User: The target is a phosphoesterase from Bacillota.

Target sequence: MADILVMADSHRHDAHIRRAAELFLEGGFAMAVHLGDLAADARRFRELTGFSPISVAGNCDMLSPAAPPKELTTALFGANFLICHGDRYGVKSSLARLSYRAEELSCGAALFGHTHRAFAGYVGRALLINPGALQDGRYAVLNVEDGRVVPRLLRF

Starting binder sequence: QSKQNRQQLRILEKNYKEVKEAIRYYEKNPDAGQEGSYSGLTRKKILKYLRRNKRALERFIREAKRQA

Co-folded model of the target and the binder:
């Protein structure tokens, strides 16, 4: 069983990045995820905590050899995740394409940002989770036990 | 799947290396942590949490290796 801190859309809001770092240090989290906008804020989080978040590039992130990927898949504590910013799947209009992509990749869960709106729910067979914008003080905590994912959508 | 399990292990091992580097940094630099946004977090408290989190990562890495 492990808790994962999920952040997105921090947009250089240093006070909220620092509050997330404090929460992370005190909370006994196994890892953190930063869903882009901006990937540099994941580096700031690492400076404060000693942990590099799993990081993806958002639509506001500049492409470079040092930039994180736009998406990735990984297993975390028995659950398979699609991790992305969401912009390439048109998540401001519909979650259907993201859900379809998660199912295509055999990921029971997908993490996305971009909309600045917190969301957690099944779309098709995939559990889609958006923490909301860290710049607005929103974040998510995922409890993962034996491949079961339980999201909590939170704010400061 | 085996590829995703290896990626999980690489992520955990990278974080383990980085936590060790952060511990060394705070141990060697008395001015570290001076940005007072941490609501009472001092260099001593940050080191305490980093050391706890290093031990937690060791447990998670052992578990991930057993599954690999």
């Amino acid at each position: 069983m492990a808790d994962i801190l999920v952040m997105a859309d921090s947009h250089r809001h240093d006070a909220h990045i620092r509050r997330a770092a404090e929460l992370f240090l005190e909370g006994g989290f196994a890892m953190a995820v930063h869903l882009g906008d901006l990937a540099a804020d994941a580096r700031r989080f690492r400076e404060l905590t000693g942990f590099s978040p799993i990081s993806v590039a958002g639509n506001c992130d500049m492409l470079s050899p040092a930039a994180p990927p736009k998406e990735l898949t990984t297993a975390l504590f028995g659950a398979n995740f699609l991790i992305c910013h969401g912009d390439r799947y048109g998540v401001k209009s519909s979650l259907a394409r993201l859900s379809y992509r998660a199912e295509e990749l055999s990921c029971g869960a997908a993490l996305f940002g971009h909309t600045h709106r917190a969301f957690a729910g099944y779309v098709g067979r995939a559990l889609l989770i958006n923490p909301g914008a860290l710049q607005d003080g929103r974040y998510a905590v995922l409890n993962v036990e034996d491949g079961r994912v339980v999201p909590r959508l939170l704010r400061f | 799947q085996s590829k995703q399990n290896r990626q999980q292990l690489r992520i955990l091992e990278k974080n383990y290396k980085e936590v060790k580097e952060a511990i060394r940094y705070y141990e060697k630099n008395p001015d570290a942590g001076q940005e007072g946004s941490y609501s009472g977090l001092t260099r001593k408290k940050i080191l305490k949490y980093l050391r706890r989190n290093k031990r937690a990562l060791e447990r998670f890495i052992r578990e991930a290796k057993r599954q690999a």

Reply: Every structure and effect discussed here is a prediction, and none rests on binding measurements.

User: What happens with E13Q, E35K and N53Y in the binder?

Reply: The trio comes out behind the starting design in the prediction. N53, in helix 2, lies against the target's F51, while E13 and E35 have no steady partners. The variant cannot be placed reliably. Tyrosine may crowd F51, but the charge changes could also matter.

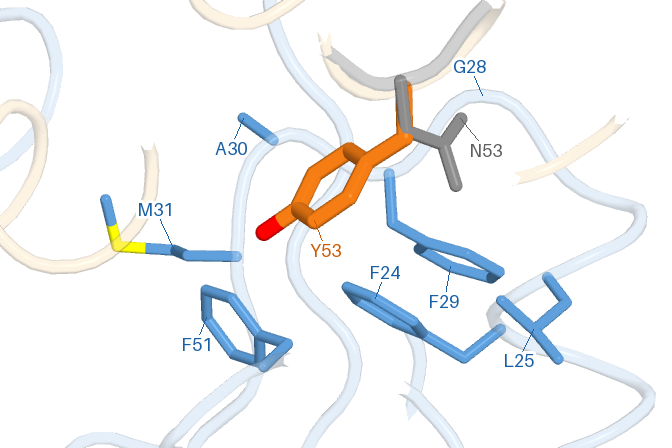
N53Y near the target's F51, L25 and M31, with the old side chain gray, the new one orange and target residues blue. In every panel, a dashed line is a polar contact in that particular model; some don't hold up in repeat predictions, and the text doesn't count them.

User: What about A22Y, in helix 1?

Reply: It is computed to be unfavorable. Alanine only grazes the target's G50, and with tyrosine the binding position becomes uncertain. This version of the binder may struggle to accommodate the ring.

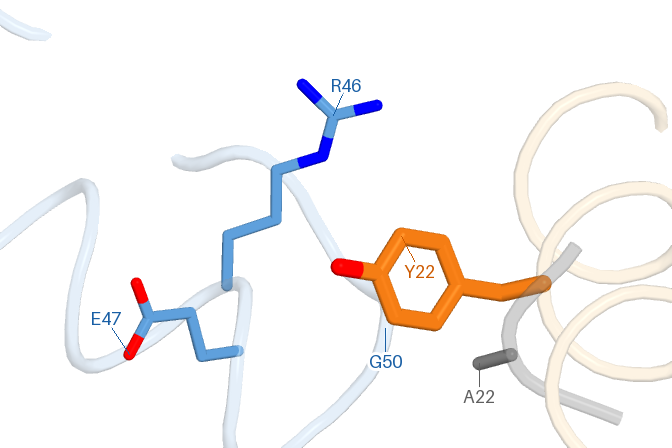
A22Y beside the target's R46, E47 and G50.

User: And K14E, in the same helix?

Reply: That is a predicted loss. The lysine merely brushes the target's S52, and the glutamate variant has no dependable placement, so the contacts leave the result unexplained.

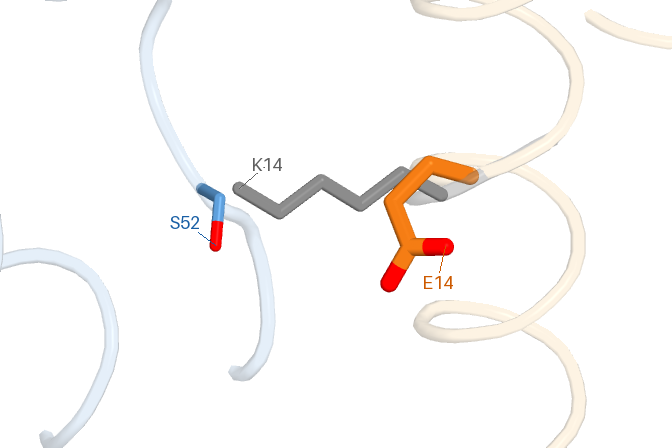
K14E next to the target's S52.

User: How do Q8A, L41F and L50I fare together?

Reply: The variant is expected to be a weaker binder, so the start remains the baseline. Q8 rests on the target's A75 and L76, the binder's loop residue L41 meets the target's E22, and L50 has little contact. No clear arrangement emerges afterward. Alanine may give up useful packing, though this round cannot single it out.

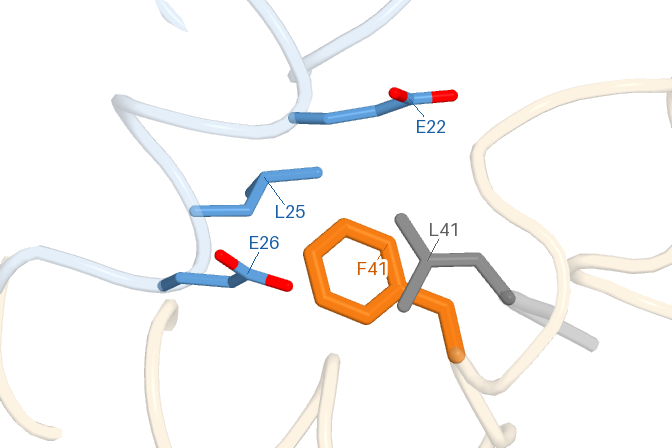
L41F facing the target's E22, L25 and E26.

User: What about Q4M, L41F and Y49I?

Reply: These bring a predicted gain and become the baseline. In helix 1, M4 gives up glutamine's hydrogen bond to the target's T73, but packs along its T73–A75 strand, reaches N80 and C107, and forms a backbone hydrogen bond with A75. F41 spreads from the target's E22 onto L25 and E26, while the smaller I49 keeps L25 and releases E26. Broader nonpolar packing plausibly helps, but the credit belongs to the group.

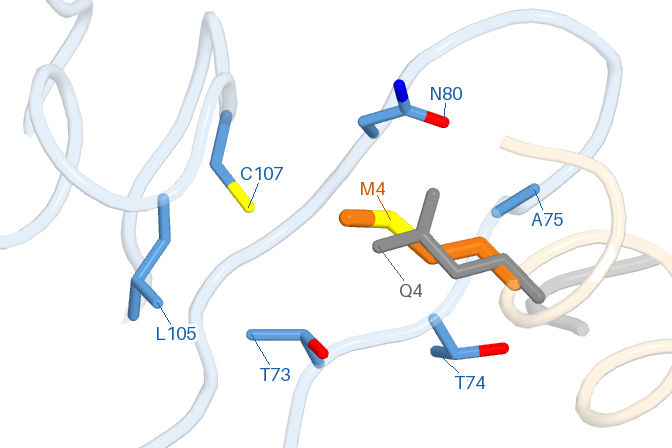
Q4M among the target's T73, T74, A75, N80 and C107.

User: What does Q7R do in helix 1?

Reply: It comes out behind in the prediction. Arginine keeps glutamine's contact with the target's T74, reaches L72 and hydrogen-bonds to the T73 backbone. However, the binder's I11 loses the target's T74, and its Y38 loses L25. Those losses may outweigh the new bond.

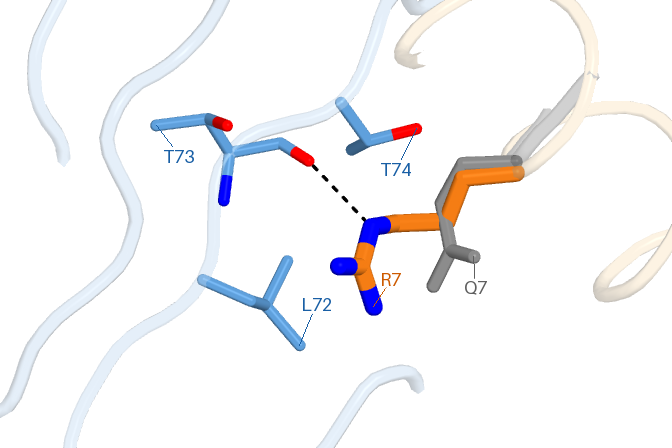
Q7R alongside the target's L72, T73 and T74.

User: How about F41Y, I49F and F60V?

Reply: The predicted loss is large, and the binder's placement is unresolved. In the baseline, F41 and I49 share the target's L25, while F60 in helix 2 covers its A2, A30 and F77. Crowding around L25 and a gap left by valine are both possible causes.

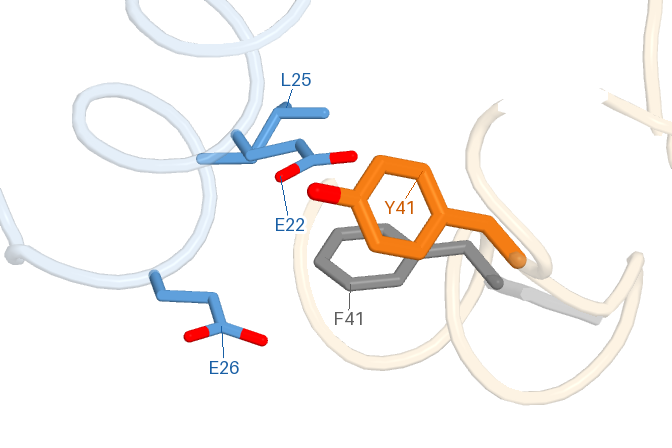
F41Y, overlaid on the baseline's pose, near the target's E22, L25 and E26.

User: What comes of N5H, L50F and L57F?

Reply: The set is computed to be unfavorable. H5, like asparagine, just skims the target's A75. In helix 2, F50 makes fuller contact with the target's L25 and reaches F51, and F57 adds A30 to its F51 contact. Yet the binder's E18 stops packing on the target's R46, and its Y38 leaves L25, suggesting that the added bulk shifts the fit.

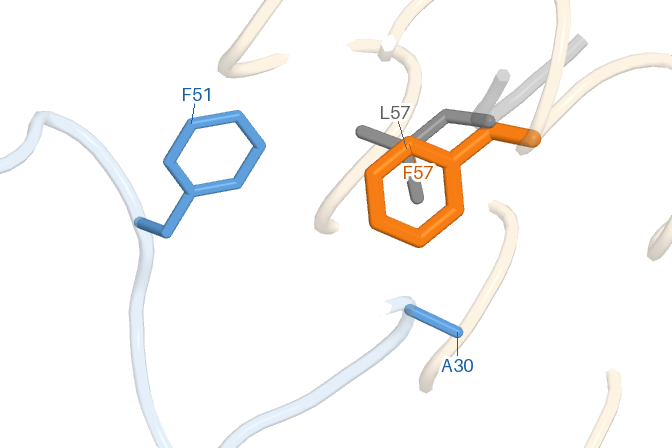
L57F by the target's A30 and F51.

User: And I49M, in helix 2?

Reply: The prediction is about level, so isoleucine stays. Methionine keeps the target's L25 and adds E26. The binder's K14 gains a hydrogen bond to the target's S52, but its K45 loses a salt bridge to E26. These effects may cancel.

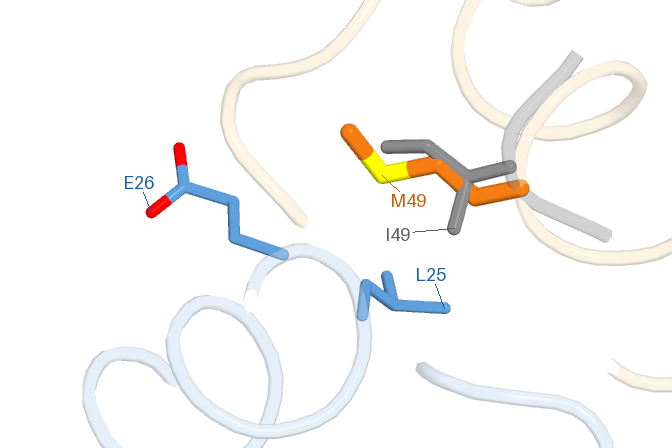
I49M against the target's L25 and E26.

User: What about L50D, L57Y and F60D, also in helix 2?

Reply: A much weaker binder is expected, with no trustworthy model of the complex. L50 sits at the fringe, L57 lies on the target's F51, and F60 covers its A2, A30 and F77. Burying aspartate against nonpolar surfaces is costly, a likely explanation, though no change is isolated.

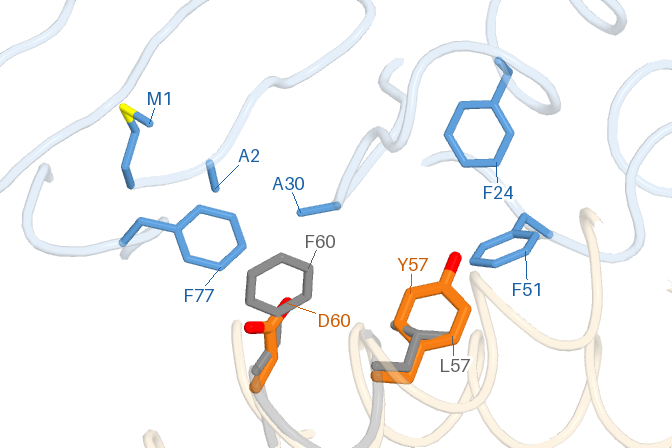
F60D and L57Y, superimposed on the baseline's pose, near the target's A2, A30, F51 and F77.

User: How do N15T, F41L and K45R compare with the baseline?

Reply: They come out behind in the prediction. In helix 1, T15 still meets the target's F51 but lacks asparagine's hydrogen bond to the S52 backbone. L41 loses the target's E22 and hardly reaches L25 and E26, and R45 fails to keep lysine's salt bridge to E26. The binder's L12 also leaves the target's M31. Any of these losses could contribute.

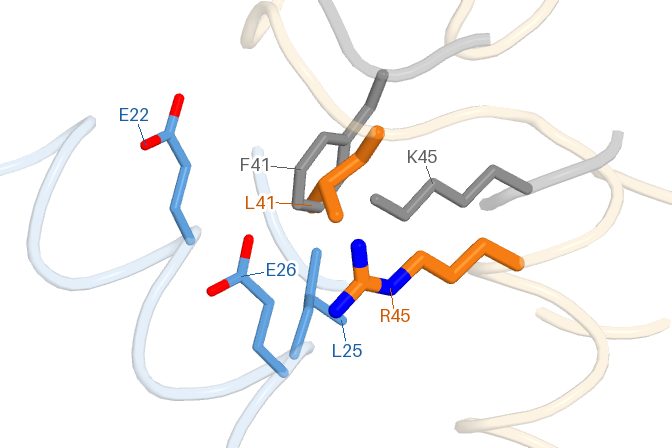
F41L and K45R opposite the target's E22, L25 and E26.

User: What does A56M do in helix 2?

Reply: It gives a large predicted gain and joins the baseline. Alanine has no steady partner, whereas methionine reaches the target's loop at G28, F29 and A30. Its long, flexible, nonpolar side chain probably covers surface that alanine leaves bare.

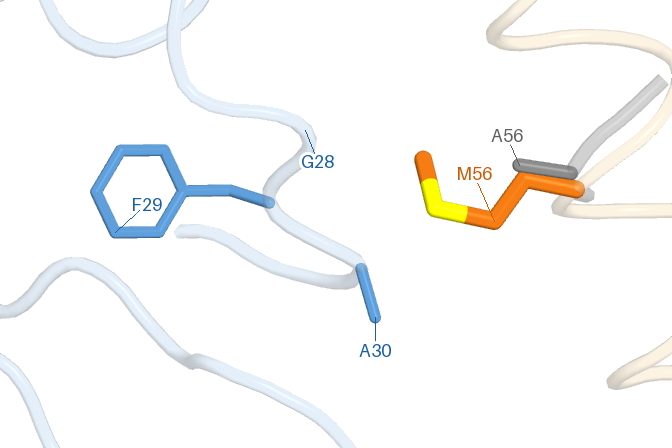
A56M beside the target's G28, F29 and A30.

User: What about Q1M, M4Y and K45P?

Reply: They are computed to be strongly unfavorable, leaving the binder without a convincing position. In the baseline, Q1 at the binder's tip hydrogen-bonds to the target's N80, M4 lies along its T73–A75 strand, and K45 pairs with its E26. Methionine cannot replace that hydrogen bond, tyrosine may fit poorly, and proline removes a charge and could disturb helix 2.

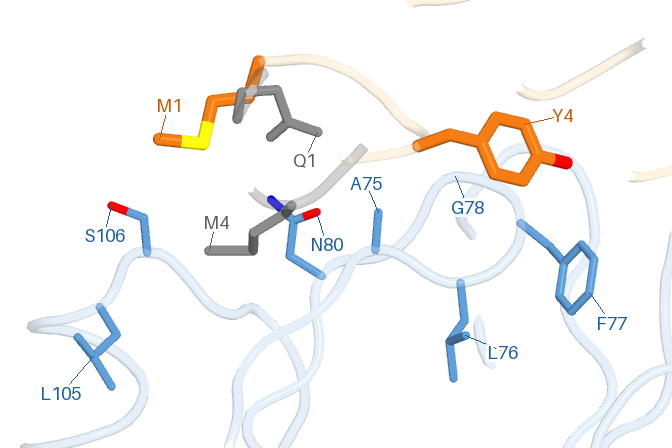
M4Y and Q1M, laid onto the baseline's pose, near the target's A75, N80 and L105.

User: And M4A alone?

Reply: That comes out far behind in the prediction, with no reliable placement. Alanine could still make the backbone bond to the target's A75, so the loss points to methionine's side-chain packing around that strand, N80 and C107.

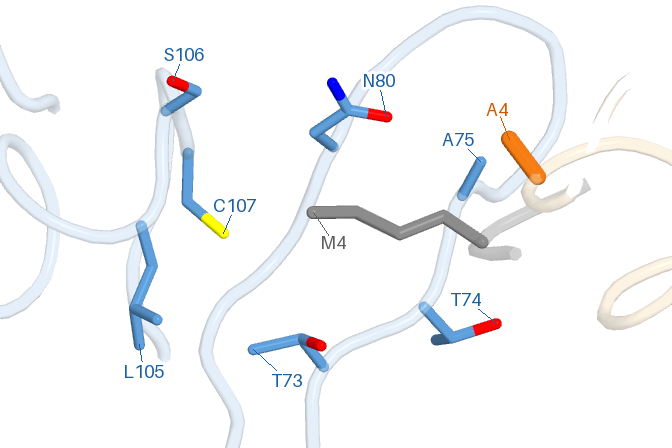
M4A amid the target's T73, T74, A75, N80 and C107.

User: How do Y38F, G40A and I49M fare?

Reply: The prediction is essentially unchanged, and the baseline stays. In the binder's loop, F38 keeps the target's L48 but drops L25 and T49, while A40 only brushes E22. M49 again adds the target's E26, whose backbone also gains a hydrogen bond from the binder's R52, but F41 loses the target's L25. Contacts seem to be traded without net benefit.

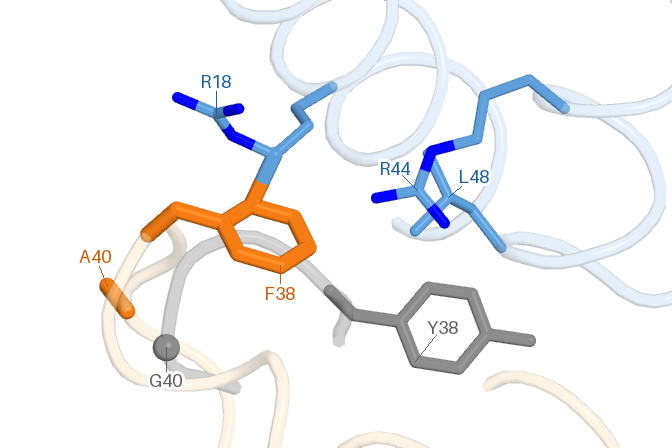
Y38F and G40A, with the old binder laid onto the new pose, near the target's R18, R44 and L48.

User: What about I11Q, A22Y and G36I?

Reply: This variant is expected to be a stronger binder and becomes the baseline. In helix 1, Q11 keeps the target's M31 and I54, loses T74 and adds a hydrogen bond to the S52 backbone, which the binder's N15 also engages. Y22 packs on the target's E47, T49 and G50 and hydrogen-bonds to the backbone of R46 and E47. The binder's I36 exchanges glycine's backbone bond to the target's R18 for packing on L48. Since A22Y alone is a predicted loss on the starting design, its effect appears to depend on the rest of the binder.

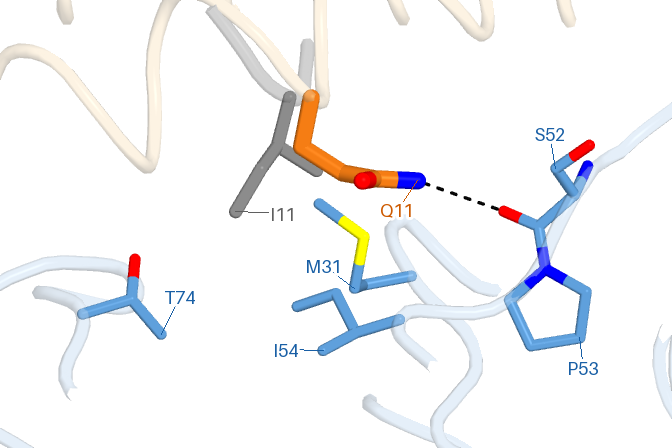
I11Q near the target's M31, S52, I54 and T74.

User: What does S37G do in the binder's loop?

Reply: It is computed to be favorable and is carried forward. Serine has no steady contact, whereas glycine hydrogen-bonds through its backbone to the target's R18. The binder's I36 gains the target's A21 and E22, and its Q8 bonds to the target's L76 backbone. Glycine's flexibility probably lets the loop settle closer.

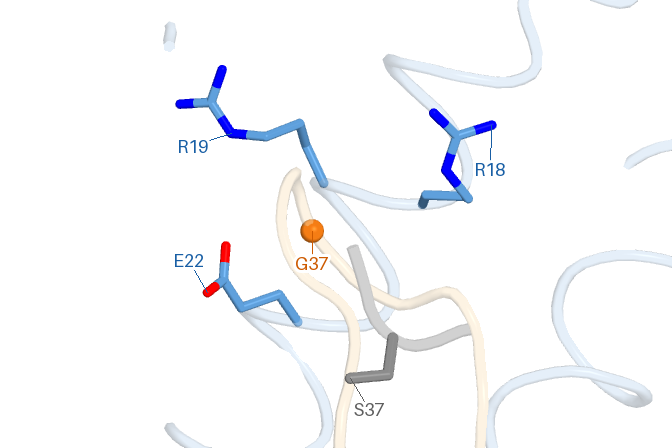
S37G, with the old binder superimposed on the new pose, by the target's R18, R19 and E22.

User: And N5K, Y22G and K45I?

Reply: Together they bring a large predicted loss. K5 stays peripheral near the target's A75. G22 loses tyrosine's packing and hydrogen bonding around the target's R46–G50, and I45 forfeits the salt bridge to E26. Packing by the binder's Q8, E18 and I36 also thins. The lost ring and charge are likely causes, and glycine may also loosen helix 1.

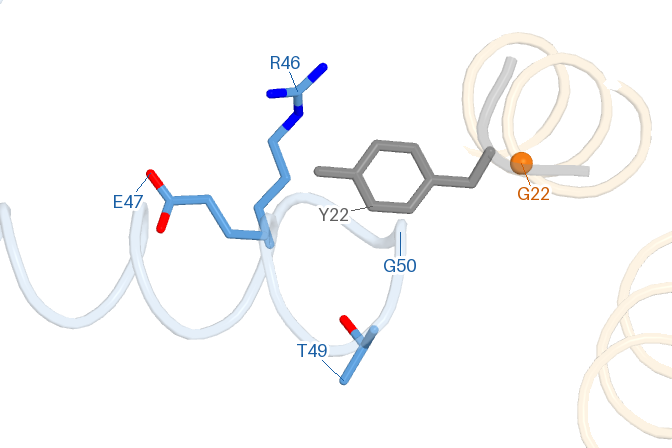
Y22G facing the target's R46, E47, T49 and G50.

User: Which design is best overall, and what does this target want?

Reply: The best carries Q4M, I11Q, A22Y, G36I, S37G, L41F, Y49I and A56M. It comes out far ahead of the start in the prediction, with a confidently modelled interface.

Its sequence: QSKMNRQQLRQLEKNYKEVKEYIRYYEKNPDAGQEIGYSGFTRKKILKILRRNKRMLERFIREAKRQA

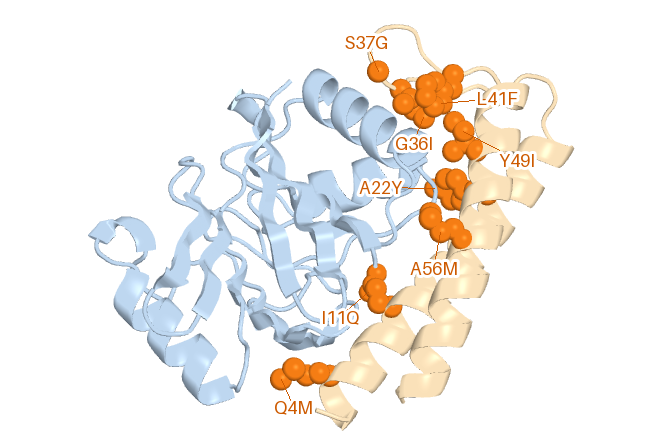
The final complex, with the target pale blue, the binder pale orange and side chains that differ from the start as orange spheres.

The predictions favor long, flexible, nonpolar side chains at binder positions 4 and 56, with methionine against the target's T73–A75 strand and its loop around G28 and F29. They also favor glycine at binder position 37, whose backbone meets the target's R18. Single changes support each of these.

Other preferences rest on grouped changes and modelled contacts. The binder's I36, F41 and I49 cover the target's helix around L25, while its L57 and F60 supply nonpolar packing on the target's F51 and F77. The binder's Q11, N15 and Y22 offer hydrogen bonds to the target's backbone at S52 and R46, although the tyrosine depends on context. Salt bridges join the binder's E18 and E21 to the target's R46, and its K45 to the target's E26.

The predictions argue against alanine at binder position 4, arginine at 7 and glutamate at 14. Less directly, they discourage shrinking Y22 or F60, replacing K45, putting aspartate on the nonpolar face of helix 2, and adding bulk that costs contacts elsewhere.